# Editing an antibody against an HxlR-type helix-turn-helix protein

An arginine stands on a helix of the target, between a run of polar side chains and a leucine. It marks the site addressed here by an antibody Fv, on an HTH hxlR-type domain-containing protein from Actinomycetota. All structures and outcomes are computed, not measured: each binding effect is a prediction drawn from a modelled interface.

Target: MSETAGRLDITALHREVLGQVLDKWSVLVLEELCDGPCRFNQLRRLVPVTQKSLTATLRRLERNGIVQRVVISDRPVAIEYRITTLGKTLRDPIDAILRWSDEHLGEIERARARFDDAAAG

Starting antibody: VH: QVQLVQSGAEVKKPGASVKVSCKASGYTFTTSQIHWVRQAPGQGLEWMGYIYPFAGITKYAQNFQDRVTMTRDTSISTAYMELSRLRSDDTAVYYCARLVRIDGKLRMDYWGQGTTVTVSS VL: DIVMSQSPSSLSASVGDRVTITCKSSQSLYDDDDDDDILAWYQQKPGKSPKLLIYWAKYLESGVPDRFSGSGSGTDFTLTISSLQPEDFATYYCQQFDEPVTFGQGTKLEIK

In silico complex, binder last:
């Protein structure tokens, strides 16, 4: 009987997925899509990136199963982005990380200042 | 009911900094961008930028890019705008306004009462 | 940046008059995703913050009297007040909501 010890091994795949869905722009896109479906131009006005970067972000989130692109009309073409059931499961982990960051930002800034002062001095 | 209440009037000398606060109530602070708009005496409205409180992400108008810092404290539902290296033509009323998305349509529906900043030698 | 030009810069009118204010953008504000124009109209009285009247060129914000209406498309937009009331004497601004956000220079509406 073999049993995995219940610990998490951080693999190359884990690092790739985390890096592709937890970046700054992905977090904003996910927050907006949790409030409901969006058209591309709605997201472009809400997320402060170039159109090229937004397109890349949406494609990456779609590739990872977090967002789906839905064609709602052919004539004229109308496209809507929606968060998937899988994508909704990221809300709580992201909120937890952001709460931790807010709670400890002052401590982190002091640590950075001490490091930078020692490097200068 | 939705309210945005700003800090009181400020008088500053050239070269100083000013930090204006905007306290939100009556809605979930983290879900809506806070925009900053100023109005010099007898002049029109000038957009300065926004903060998205959920993740602290900002976008600044190019004219203010190197002098403005927008921050927030989610624990007290308050946004801040700090303008540094003040000069006499920064004398204005500074407004905060929330951006809301209802039925896919973005609008600035609620504005703060304004904060008068006077820069004089 | 998209330049917003209002006309006239000021006008005088009497209670009961029909008033028309125009706004012209340097680029089209038509959004083909939403099939609407991303333009807003604000009213501002002295010493007060701006108040939203019209969003997306033609939609009336909740609580705004129906004597206010917006029309136009592309680069040419109009705010109309069908029968002026004493409380309508103010400065009016158009605003586009593409990047970056810009406002018209304002139109001051004064009592005759």
């Amino acid at each position: 009987m073999s049993e995995t010890a219940g610990r998490l091994d951080i693999t190359a795949l884990h690092r790739e997925v985390l890096g592709q869905v937890l970046d700054k722009w992905s977090v904003l896109v996910l927050e907006e899509l949790c409030d409901g479906p969006c058209r591309f131009n709605q997201l472009r006005r809400l997320v402060p990136v170039t159109q090229k970067s937004l397109t890349a972000t949406l494609r990456r989130l779609e590739r990872n199963g977090i967002v789906q692109r839905v064609v709602i009309s052919d004539r004229p073409v109308a496209i809507e982005y929606r968060i998937t059931t899988l994508g909704k499961t990221l809300r709580d982990p992201i909120d937890a990380i952001l709460r931790w960051s807010d709670e400890h930002l002052g401590e982190i800034e002091r640590a950075r200042a001490r490091f930078d002062d020692a490097a200068a001095g | 009911q939705v309210q945005l209440v700003q800090s009181g009037a400020e008088v500053k000398k050239p070269g100083a900094s000013v930090k204006v606060s905007c306290k939100a109530s009556g809605y979930t602070f983290t879900t809506s961008q806070i925009h900053w708009v100023r109005q010099a005496p007898g002049q029109g409205l000038e957009w300065m930028g926004y903060i998205y409180p959920f993740a602290g992400i900002t976008k600044y108008a190019q004219n203010f890019q190197d002098r403005v810092t927008m921050t927030r404290d989610t624990s007290i539902s308050t946004a801040y705008m700090e303008l540094s290296r003040l000069r006499s033509d920064d004398t204005a009323v500074y407004y905060c306004a929330r951006l809301v998305r209802i039925d896919g349509k973005l609008r600035m529906d609620y504005w703060g009462q304004g904060t008068t900043v006077t820069v004089s030698s | 940046d998209i330049v917003m030009s209002q006309s006239p810069s000021s006008l005088s009118a009497s209670v009961g008059d029909r008033v028309t204010i125009t706004c012209k953008s340097s680029q089209s504000l038509y959004d083909d995703d939403d099939d609407d124009d991303i333009l807003a109209w604000y009213q501002q009285k002295p010493g007060k913050s701006p108040k939203l009247l019209i969003y997306w060129a033609k939609y009336l914000e909740s609580g705004v009297p129906d004597r206010f209406s917006g029309s136009g498309s592309g680069t040419d937009f109009t705010l109309t007040i069908s029968s002026l009331q004493p409380e309508d004497f103010a400065t009016y601004y158009c605003q586009q909501f593409d990047e970056p956000v810009t406002f018209g220079q304002g139109t001051k509406l004064e009592i005759k």

Numbering is sequential along each chain, not an antibody scheme. Initially, the heavy-chain CDR-H2 loop covers target V27, L28 and P48, while the acidic light-chain CDR-L1 loop faces target R39, N41 and that arginine, R45. Each step is compared with the working design, the best so far.

## Step 1: light-chain D to M at position 31

This edit is predicted to be deleterious and is dropped. Light-chain D31 hydrogen-bonds to target N41 and forms a salt bridge with target R45. Methionine has no charge to offer the arginine, a likely cost, although the variant cannot be placed reliably.

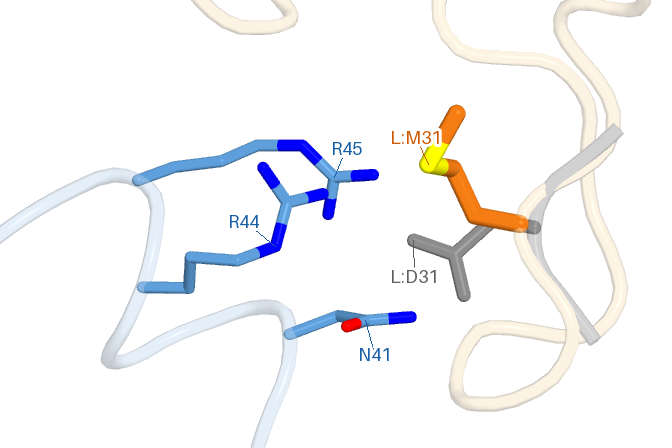
Light-chain D to M at position 31, overlaid on the earlier pose, with the old side chain gray, the new one orange and target N41, R44 and R45 blue. These views use one predicted model apiece and draw its polar contacts as dashes; the text counts only contacts that most of the models share.

## Step 2: heavy-chain F to K at position 54 and L to K at 99, light-chain D to N at 31

The modelled interaction gets much weaker, and the edits are discarded. Heavy-chain F54 lies against target V27, E31 and L98, and heavy-chain L99 grazes target L46. Charging these greasy positions could hurt, as could neutralizing light-chain D31, but the effects cannot be separated and the new binding geometry is uncertain.

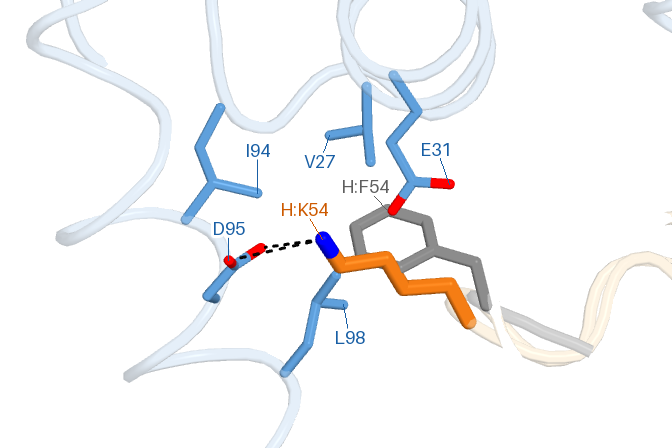
Heavy-chain F to K at position 54, with target V27, E31 and L98.

## Step 3: light-chain D to E at position 33

This edit is predicted to be beneficial and joins the working design. Glutamate preserves the hydrogen bonds with target R39, F40 and N41 and adds packing against F40, plausibly through its longer reach. Next door, light-chain D34 trades a hydrogen bond to target Q42 for a salt bridge with target R39.

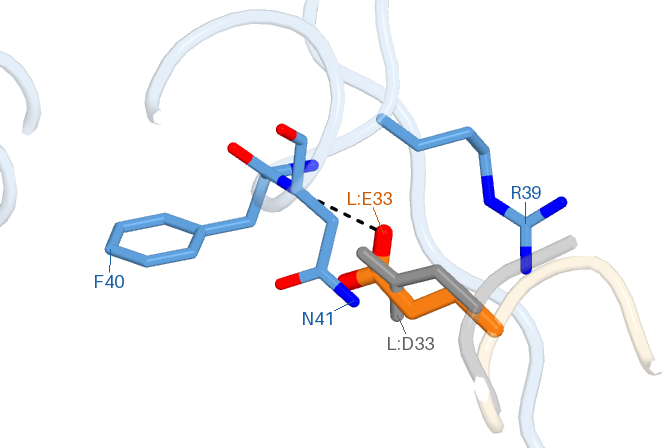
Light-chain D to E at position 33, with target R39, F40 and N41.

## Step 4: heavy-chain G to Y at position 104, light-chain E to W at 33

The pair is predicted to be strongly deleterious and is dropped. The backbone of heavy-chain G104 hydrogen-bonds to target Q42, while light-chain E33 bonds to the backbone of target F40 and N41. Large rings may crowd these close polar contacts, but no dependable model shows which edit is responsible.

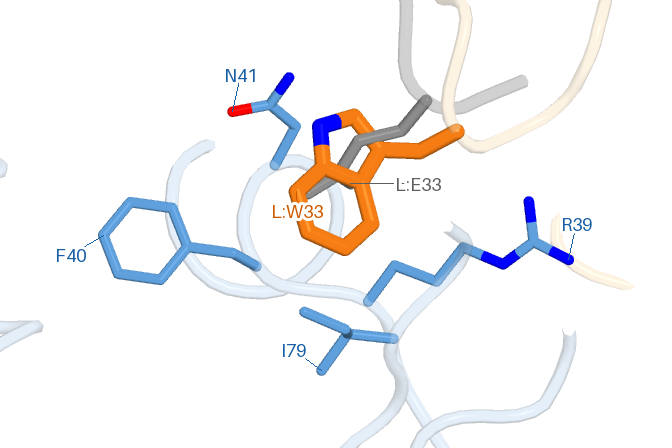
Light-chain E to W at position 33, with target R39, F40 and N41.

## Step 5: heavy-chain F to L at position 54, light-chain D to E at 34

The modelled interaction gets stronger, and both edits are kept. Heavy-chain L54 stays against target E31 but exchanges V27 and L98 for L28. Light-chain E34 hydrogen-bonds to target Q42 in place of the R39 salt bridge.

Elsewhere, heavy-chain T31 and Q33 gain hydrogen bonds to target D35 and the R45 backbone respectively, while heavy-chain R72 loses its salt bridge with target D102. Both edits preserve chemistry while changing shape, and either may improve the fit.

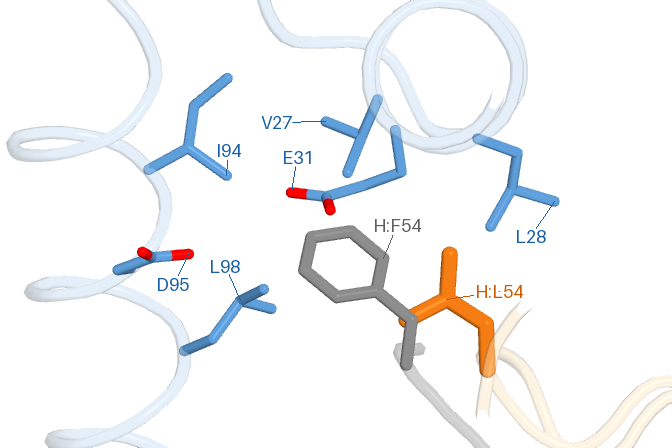
Heavy-chain F to L at position 54, with target V27, L28, E31 and L98.

## Step 6: heavy-chain R to Y at position 101, light-chain E to H at 34 and I to M at 38

Together these are predicted to be strongly deleterious, so none is retained. Heavy-chain R101 hydrogen-bonds to the backbone of target E32, G36 and P37, a network tyrosine is unlikely to reproduce. Light-chain E34's bond to target Q42 and light-chain I38's glancing contact with target R45 are also at stake. The variant's placement is too uncertain to say more.

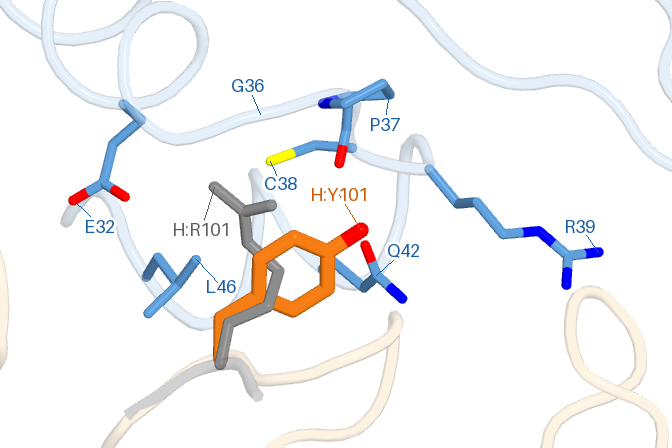
Heavy-chain R to Y at position 101, overlaid on the earlier pose, with target E32, G36, P37 and C38.

## Step 7: heavy-chain A to L at position 55

The edit is predicted to be neutral, and the working design stands. Alanine meets only target L28, whereas leucine also reaches K24, V27 and L98. However, heavy-chain T31 loses contact with target E32 and D35, perhaps offsetting the added packing.

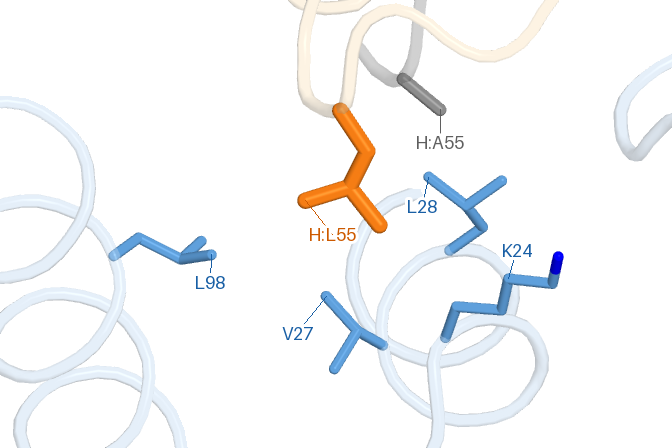
Heavy-chain A to L at position 55, with target K24, V27, L28 and L98.

## Step 8: heavy-chain L to T at position 106

The modelled interaction gets weaker, so leucine stays. It rests against target R45 and L46, while threonine only skims L46. The shorter, more polar side chain probably covers less of that leucine and of the arginine's hydrocarbon stem.

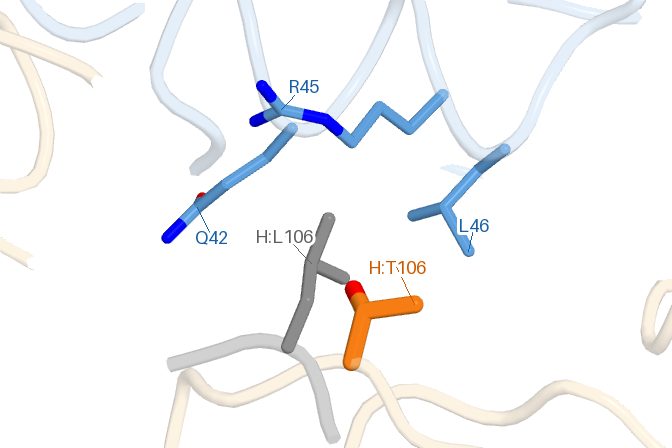
Heavy-chain L to T at position 106, with target Q42, R45 and L46.

## Step 9: light-chain D to L at position 31

Leucine is predicted to be strongly deleterious and is rejected. It yields no trustworthy pose and, like methionine, cannot replace aspartate's polar bonds to target N41 and R45. Both isolated edits suggest that this position suits an acid better than a hydrophobic residue.

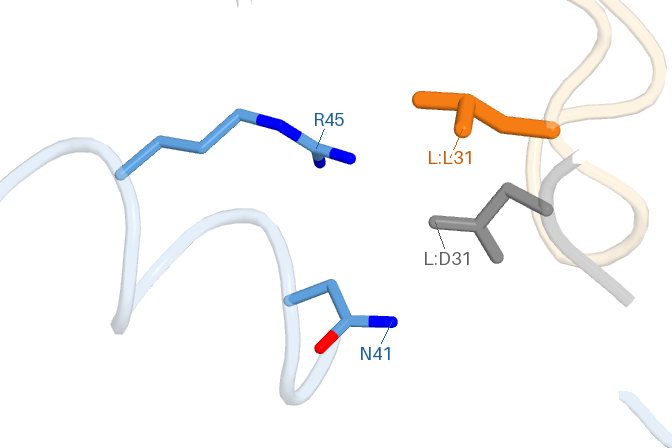
Light-chain D to L at position 31, with target N41 and R45.

## Step 10: heavy-chain L to F at position 99

This edit is predicted to be beneficial and is carried forward. Both side chains merely brush target R45, and heavy-chain T31 loses its packing against target E32. The contacts do not explain the gain.

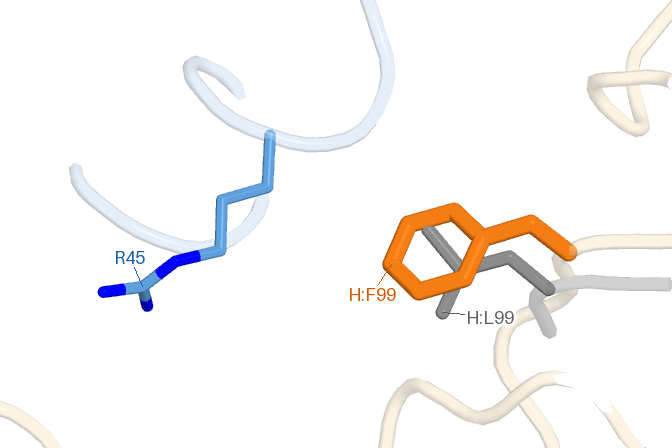
Heavy-chain L to F at position 99, with target R45.

## Step 11: light-chain E to I at position 99

The modelled interaction is essentially unchanged, and glutamate remains. Neither side chain touches the target consistently at this stage, which may explain the tolerance.

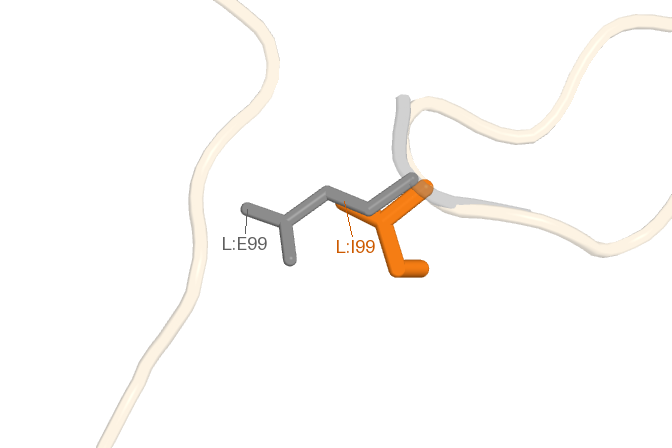
Light-chain E to I at position 99, with no target residue near enough to draw.

## Step 12: light-chain E to Y at position 34

The modelled interaction gets much weaker, and the edit is dropped. In the current working design, light-chain E34 forms a salt bridge with target R39 and lies against target Q42. Tyrosine only grazes target R39, N41 and Q42, so lost charge pairing or awkward bulk may be the cause.

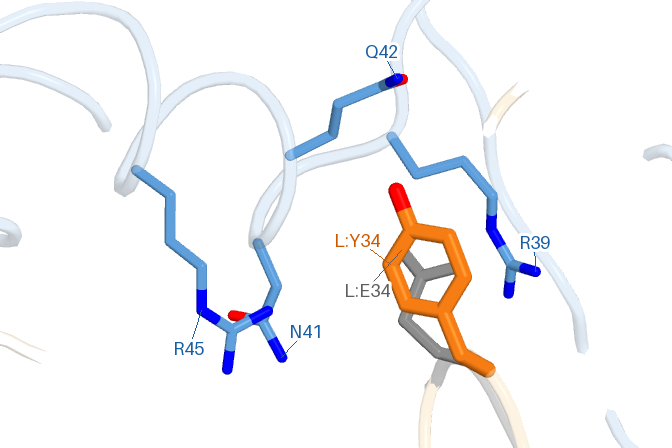
Light-chain E to Y at position 34, with target R39, N41 and Q42.

## Step 13: heavy-chain A to L at position 55 and I to A at 57, light-chain I to V at 38

The combination is predicted to be beneficial and becomes the working design. Heavy-chain L55 extends beyond target L28 to K24 and V27, while heavy-chain A57 gives up target K24 and W25 but keeps P48. Light-chain V38 settles against target R45, which isoleucine only brushes.

Heavy-chain L55 alone is neutral in step 7. A smaller neighbour may now give it room, although no edit can be credited individually.

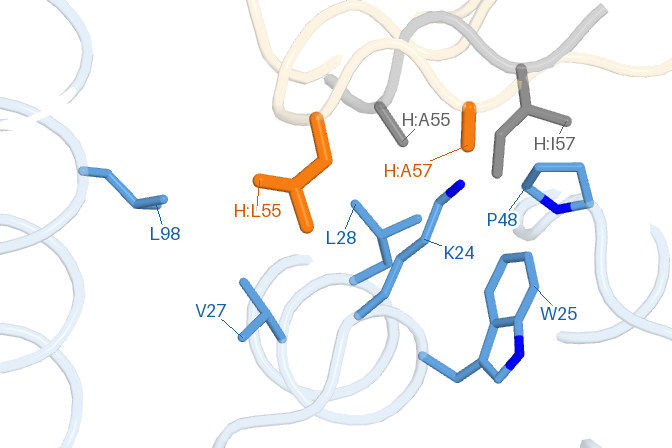
Heavy-chain I to A at position 57 and A to L at 55, with target K24, W25, V27, L28 and P48.

## Step 14: heavy-chain Q to A at position 33

Alanine is predicted to be neutral and is not adopted. It loses glutamine's hydrogen bonds to the backbone of target R45 and L46. Neighbours may compensate: heavy-chain Y50 bonds to the target V47 backbone, and heavy-chain F99 meets target L46.

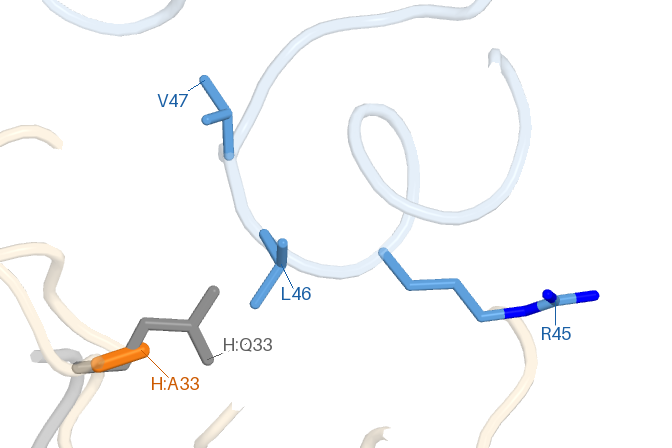
Heavy-chain Q to A at position 33, with target R45, L46 and V47.

## Step 15: heavy-chain L to I at position 106

The modelled interaction holds about steady, and leucine stays. Unlike threonine, isoleucine preserves the packing against target R45 and L46, suggesting that hydrophobic bulk matters more here than branching.

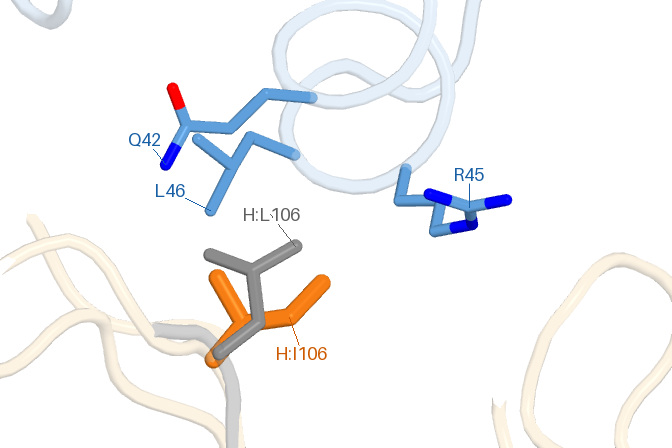
Heavy-chain L to I at position 106, with target Q42, R45 and L46.

## Step 16: heavy-chain Y to V at position 50 and G to S at 104, light-chain E to Y at 34

This set is predicted to be strongly deleterious and is discarded. Heavy-chain V50 loses the ring's contact with target P48, while heavy-chain S104 keeps the backbone bond to target Q42. Light-chain Y34 engages target R39 and Q42 more closely than glutamate now does. Even so, step 12 suggests it may share the blame.

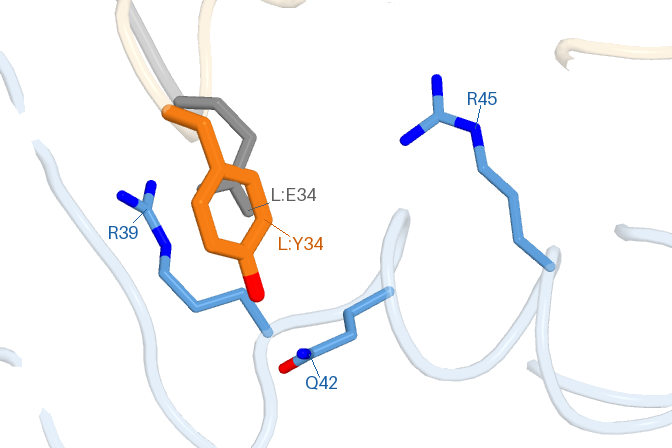
Light-chain E to Y at position 34, with target R39, Q42 and R45.

## Step 17: light-chain E to R at position 33

The modelled interaction gets weaker, so glutamate is retained. Arginine keeps the backbone hydrogen bond to target R39 but loses the packing and the bonds to target F40 and N41. It probably cannot replace glutamate as a hydrogen-bond acceptor, and target R39 may repel it.

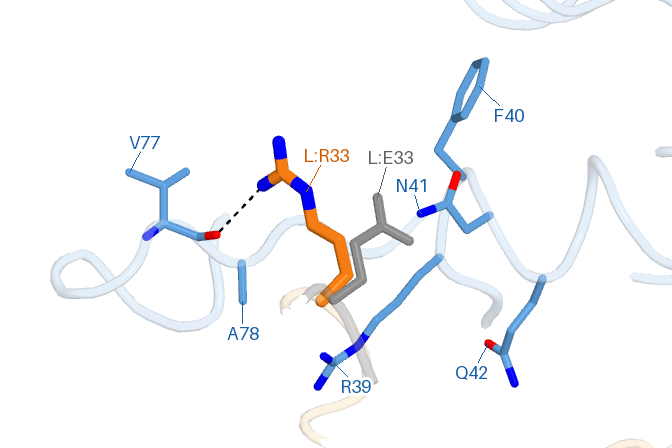
Light-chain E to R at position 33, with target R39, F40 and N41.

## The resulting design

The best design comes from step 13. It carries heavy-chain L54, L55, A57 and F99 with light-chain E33, E34 and V38. Its predicted binding is far better than the starting antibody's, with moderate confidence in the modelled interface.

Final antibody: VH: QVQLVQSGAEVKKPGASVKVSCKASGYTFTTSQIHWVRQAPGQGLEWMGYIYPLLGATKYAQNFQDRVTMTRDTSISTAYMELSRLRSDDTAVYYCARFVRIDGKLRMDYWGQGTTVTVSS VL: DIVMSQSPSSLSASVGDRVTITCKSSQSLYDDEEDDDVLAWYQQKPGKSPKLLIYWAKYLESGVPDRFSGSGSGTDFTLTISSLQPEDFATYYCQQFDEPVTFGQGTKLEIK

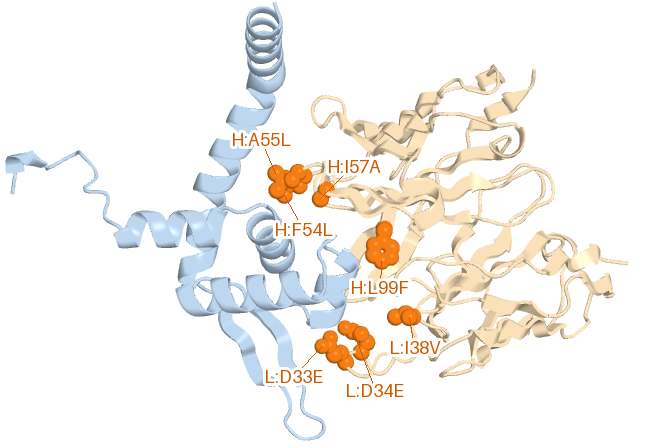
The final complex, with the target pale blue, the antibody pale orange and side chains that differ from the start as orange spheres.

## What this target wants from a binder

Opposite target R39 through R45, the predictions favor acids: light-chain D31 for target N41 and R45, light-chain E33 for the target F40 and N41 backbone, and an acid at light-chain 34, although its contacts vary. They disfavor hydrophobic residues at light-chain 31, arginine at 33 and tyrosine at 34.

Over target V27 and L28, they favor leucines at heavy-chain 54 and 55 beside a small residue at 57, though these gains come only in combinations. Against target R45 and L46, they prefer leucine or isoleucine to threonine at heavy-chain 106. They also favor phenylalanine at heavy-chain 99, for unclear reasons.

Heavy-chain Y50 on target P48, heavy-chain R101 at target E32 and heavy-chain G104 at target Q42 also support the modelled interface. The predictions favor keeping them, more tentatively, since each is changed only alongside other edits.